The starting design was an antibody Fv set against a bacterial cytidine deaminase, mainly over a loop and its flanking strands. All structures and binding outcomes here were estimated computationally, and none was measured.

Target sequence: MEQKLFQAAKALMVRRYPTGWGGVAALVTESGKILTSVAPETQNDALALCMEVGACLEAYKINEKVTHSLCICRESENANILILTPCGICQERLSYWGGDVQVAVSTLDNRLLFKQLRELMPYHWSIVNGISL

Starting design: VH: DVQLQESGPSLVKPSQTLSLTCSVTGDSDDNFRWSWIRKFPGNRLEYMGYVFSDDNTYYNPSLKSRISITRDTSKNQYYLDLNSVTTEDTATYYCANVVAEYWGQGTLVTVSA VL: DIVLTQSPATLSVTPGNSVSLSCRASQSVDEEFHWYQQKSHESPRLLIKYASELDSGIPSRFRGRGRGTRFRLSINSVETEDFGMYFCQQFIRAPVTFGGGTKLEIK

Binder residues carry H: or L: for the heavy or light chain, numbered sequentially along each; unprefixed residues are the target's.

H:Val98 and H:Val99 of CDR-H3 lay against Leu108 and Asp109. H:Tyr50 also touched Leu108, and H:Arg33 hydrogen-bonded to its backbone. H:Asn31 and H:Phe52 met Asn80, with the ring reaching Leu82. L:Tyr50 hydrogen-bonded to Asp109 and rested on Arg111. Salt bridges joined L:Asp30 and L:Glu31 to Lys115, L:Glu32 to Arg111, and framework L:Arg67 to Glu119. Like charges also met, with H:Glu101 and L:Glu32 near Asp109 and L:Arg67 near Lys115. Each step was compared with the parent sequence, the best design up to that point.

Step 1, H:Tyr50Asn/L:Glu31Arg, had a strongly unfavorable predicted effect on binding. In the parent sequence, the CDR-H2 tyrosine covered Leu108 and the CDR-L1 glutamate paired with Lys115. The variant could not be placed reliably, so its contacts were unknown. Losing a ring beside leucine and putting a positive charge beside lysine could each have hurt. Both edits were dropped.

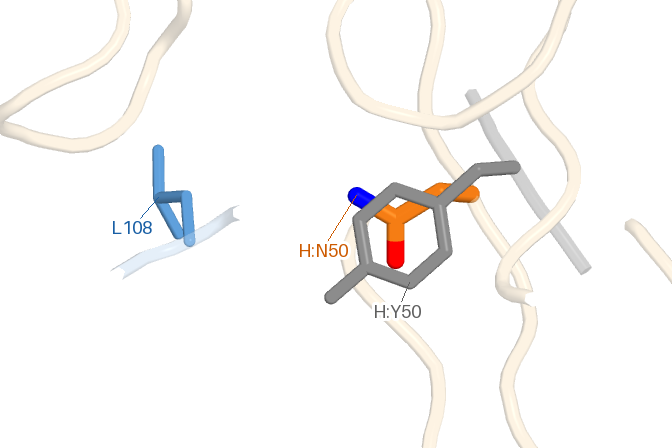
H:Tyr50Asn near Leu108, with the old side chain in gray, the new one in orange and the target in blue. Only one of the repeated predictions is pictured each time, with dashes for its possible hydrogen bonds; a bond that most other predictions lack is treated as absent in the text.

In step 2, incorporating H:Asn31Gly/H:Phe52Thr was predicted to leave affinity about the same. Glycine in CDR-H1 lost the asparagine's backbone hydrogen bond to Asn80 and only grazed that residue, while threonine in CDR-H2 gave up the ring's contacts with Asn80 and Leu82. H:Phe32, however, now lay against Asn80, Leu82 and Asn110, perhaps making up the loss. The parent sequence stayed.

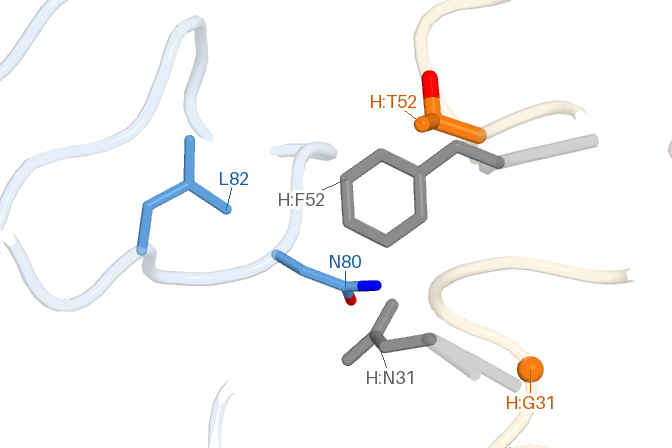
H:Asn31Gly/H:Phe52Thr with Asn80 and Leu82.

If the step 3 edits, H:Asn31Asp/L:Ala94Val, were made, predicted binding would be improved. Aspartate also lost the hydrogen bond to Asn80, keeping only a light touch. In CDR-L3, valine just reached Leu108, where alanine had made no lasting contact. Extra nonpolar surface would suit a leucine, but these small changes did not clearly explain the gain, and neither edit was tried alone. Both entered the parent sequence.

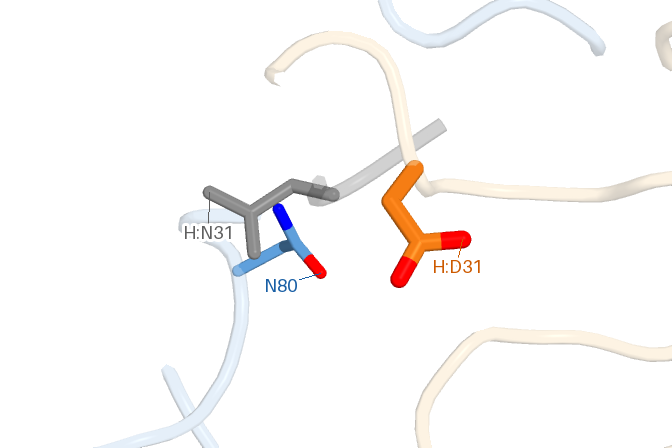
H:Asn31Asp beside Asn80.

The step 4 binder, bearing H:Ser53Thr/L:Tyr50Lys, underperformed the parent sequence in the prediction. Threonine in CDR-H2 lost serine's faint contact with Asn80. Lysine in CDR-L2 still lay along Arg111, but it lacked tyrosine's hydrogen bond to Asp109 and brought two positive charges together. That seemed the likelier cost, although the edits were not separated. Neither was kept.

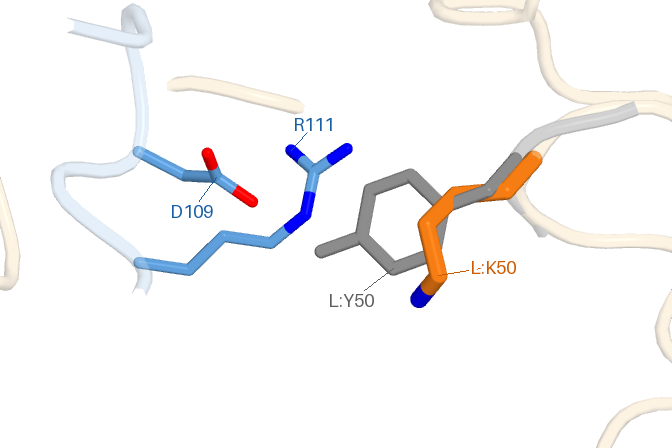
L:Tyr50Lys with Asp109 and Arg111.

Step 5, H:Asp54Glu, was computed to be roughly neutral for binding. Neither acid held a lasting contact with the target from this CDR-H2 position, so a longer side chain of the same charge apparently changed little. Aspartate stayed.

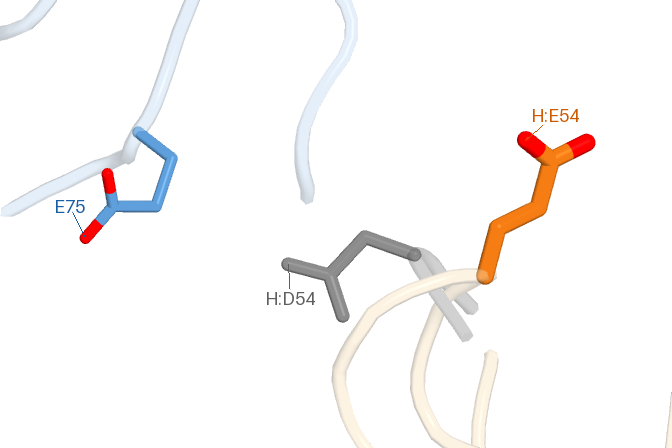
H:Asp54Glu with Glu75.

In step 6, incorporating H:Phe52Asp was predicted to boost affinity. The phenylalanine had rested on Leu82, whereas aspartate made no stable contact. As in step 2, H:Phe32 moved in, gaining Leu82 and Asn110. Removing one ring may have let the other settle into this patch. Since the threonine variant had shown a similar shift without a gain, albeit with different residues at H:31 and L:94, the shift was at most a partial explanation. The edit joined the parent sequence.

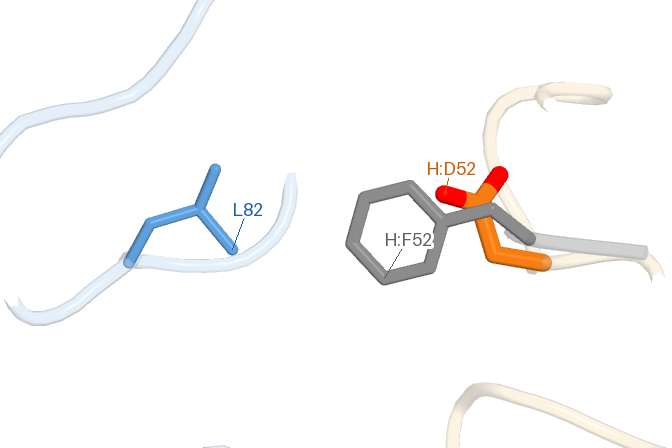
H:Phe52Asp near Leu82.

If L:Glu31Lys were made, as in step 7, binding would be expected to suffer. The salt bridge to Lys115 disappeared, and the new lysine found no partner. This single edit suggested that the position needed a negative charge, consistent with the arginine variant in step 1. Glutamate was retained.

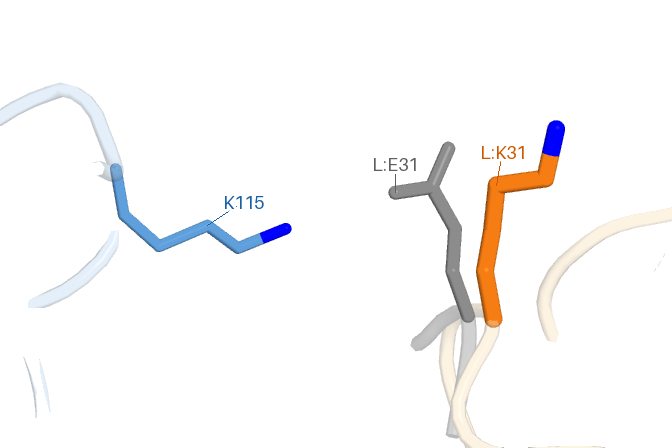
L:Glu31Lys with Lys115.

The step 8 binder, bearing H:Phe32Met/H:Val99Pro, fell far below the parent sequence in predicted binding. Flexible methionine held none of the CDR-H1 ring's contacts with Asn80, Leu82 and Asn110. Proline lost valine's contact with Leu108 and only brushed Asp109, which H:Val98 also released. H:Asp31 gained contact with Asn80, L:Phe91 settled on Leu108, and H:Glu101 moved away from the like charge of Asp109, but these evidently did not compensate. With both patches disturbed, neither edit could be singled out, and both were discarded.

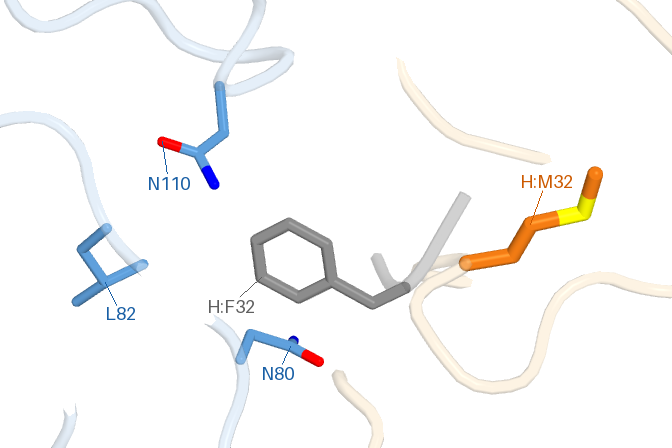
H:Phe32Met with Asn80, Leu82 and Asn110.

Step 9, H:Val98Pro, had a markedly unfavorable computed effect. Valine had fitted against Leu108 and Asp109, while proline kept no consistent contact. Its ring restricts the backbone and removes an amide hydrogen, which may have reshaped CDR-H3. The edit was set aside.

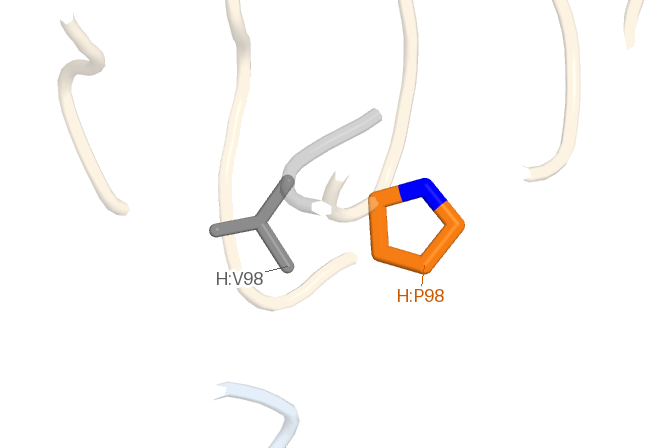
H:Val98Pro, with the old binder laid onto the new pose and no target residue close enough to be drawn.

In step 10, incorporating H:Val98Arg was predicted to reduce affinity sharply. Arginine hydrogen-bonded to the backbone of Asp109, but it formed no salt bridge with that acid and lost valine's close fit against Leu108 and Asp109. A long, charged side chain seemed a poor substitute for a compact nonpolar one here. Valine stayed.

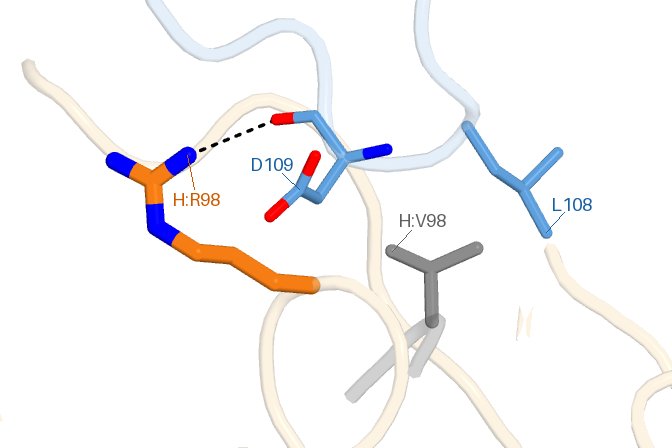
H:Val98Arg with Leu108 and Asp109.

If the step 11 edits, H:Ser53Gly/L:Tyr50His, were made, modelled binding would be compromised. By now H:Ser53 hydrogen-bonded to Asn80, and glycine removed that contact. Histidine stayed against Arg111 and hydrogen-bonded to it, but lost the bond to Asp109. As in step 4, the serine and tyrosine had changed together, so either loss could have been responsible. The parent sequence was unchanged.

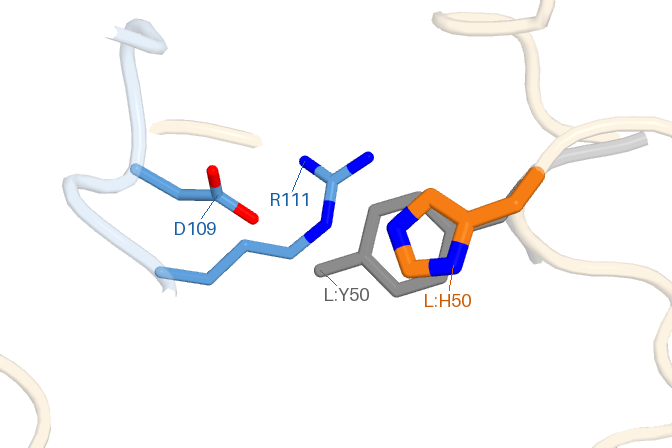
L:Tyr50His with Asp109 and Arg111.

The step 12 binder, bearing H:Val98Ala/L:Phe91Glu, was predicted to underperform the parent sequence by a wide margin. Valine had covered Leu108 and Asp109, and the CDR-L3 phenylalanine had lightly touched Leu108 and Arg111. No dependable placement emerged for the variant. Shrinking one nonpolar neighbor of Leu108 and charging another might have undermined the site, but no contacts were available to confirm this. Both edits were dropped.

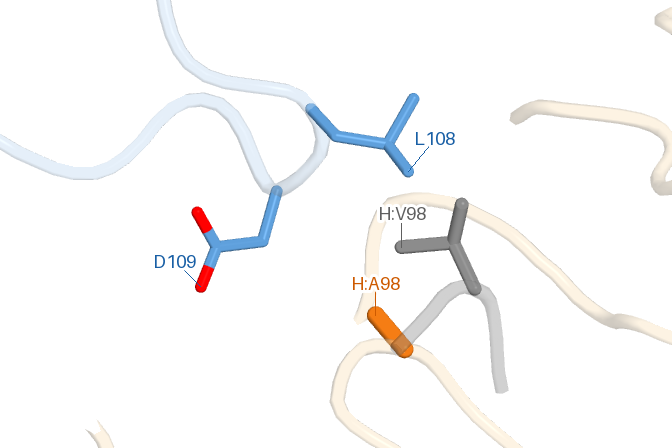
H:Val98Ala with Leu108 and Asp109, the variant laid onto the earlier design's pose.

Step 13, H:Phe32Gln/H:Asp54Ile, was computed to be unfavorable for binding. Glutamine only skimmed Asn80, leaving Leu82 and Asn110. Isoleucine kept the contact that aspartate had by then made with Ala79 and added Glu75. Elsewhere, L:Phe91 closed on Leu108 and L:Asp30 left the like charge of Glu119, but H:Ser53 lost its hydrogen bond to Asn80. Together with step 8, this pointed to the value of the H:Phe32 ring without isolating it. Neither edit was carried forward.

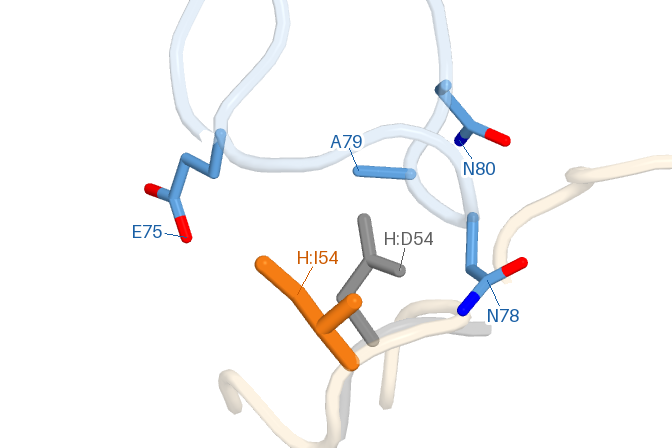
H:Asp54Ile with Glu75, Asn78, Ala79 and Asn80.

In step 14, incorporating H:Val98Thr was predicted to reduce affinity. Threonine, nearly valine's shape with a hydroxyl replacing one methyl, stayed on Leu108 but lost Asp109. The penalty was smaller than for proline or arginine, suggesting that the branched shape preserved part of the fit while the polar group suited it less well. Valine was retained.

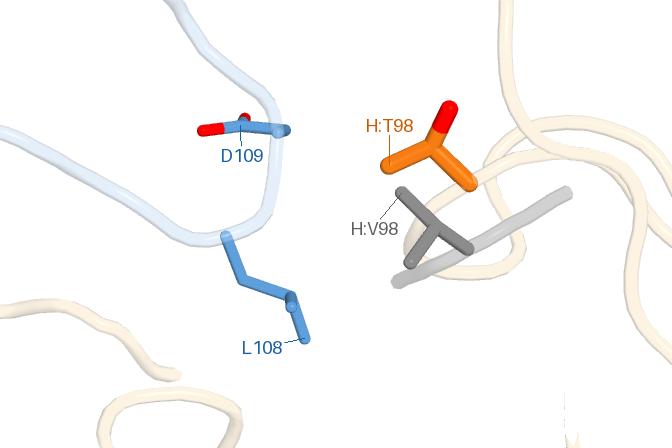
H:Val98Thr with Leu108 and Asp109.

The best design was the one from step 6, carrying H:Asn31Asp/H:Phe52Asp/L:Ala94Val. Its predicted binding was far better than the starting design's, although the modelled interface was only moderately confident.

Final design: VH: DVQLQESGPSLVKPSQTLSLTCSVTGDSDDDFRWSWIRKFPGNRLEYMGYVDSDDNTYYNPSLKSRISITRDTSKNQYYLDLNSVTTEDTATYYCANVVAEYWGQGTLVTVSA VL: DIVLTQSPATLSVTPGNSVSLSCRASQSVDEEFHWYQQKSHESPRLLIKYASELDSGIPSRFRGRGRGTRFRLSINSVETEDFGMYFCQQFIRVPVTFGGGTKLEIK

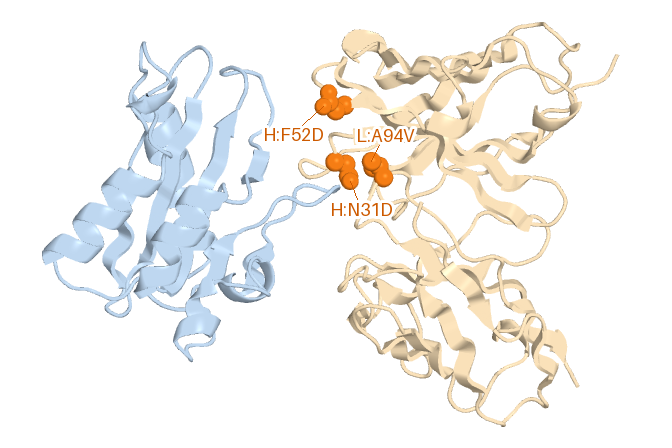
The final complex, with the target in pale blue, the binder in pale orange and side chains that differ from the start as orange spheres.

For this target, the predictions favored nonpolar cover around Leu108 and Asp109. The clearest need was a compact, branched valine at H:98, accompanied in the model by H:Val99, H:Tyr50, L:Val94 and the hydrogen bond from H:Arg33 to the Leu108 backbone. At Asn80, Leu82 and Asn110, they favored aspartate over a bulky ring at H:52, with H:Phe32 covering the patch. They also favored an acid at L:31 facing Lys115. Support for H:Phe32, for L:Tyr50 spanning Asp109 and Arg111, and for H:Ser53 bonding to Asn80 came only from paired edits, while H:54 accepted either acid. The changes to avoid, by these predictions, were proline, arginine or even threonine at H:98, positive charges facing Lys115 and probably Arg111, and the loss of nonpolar side chains around Leu108.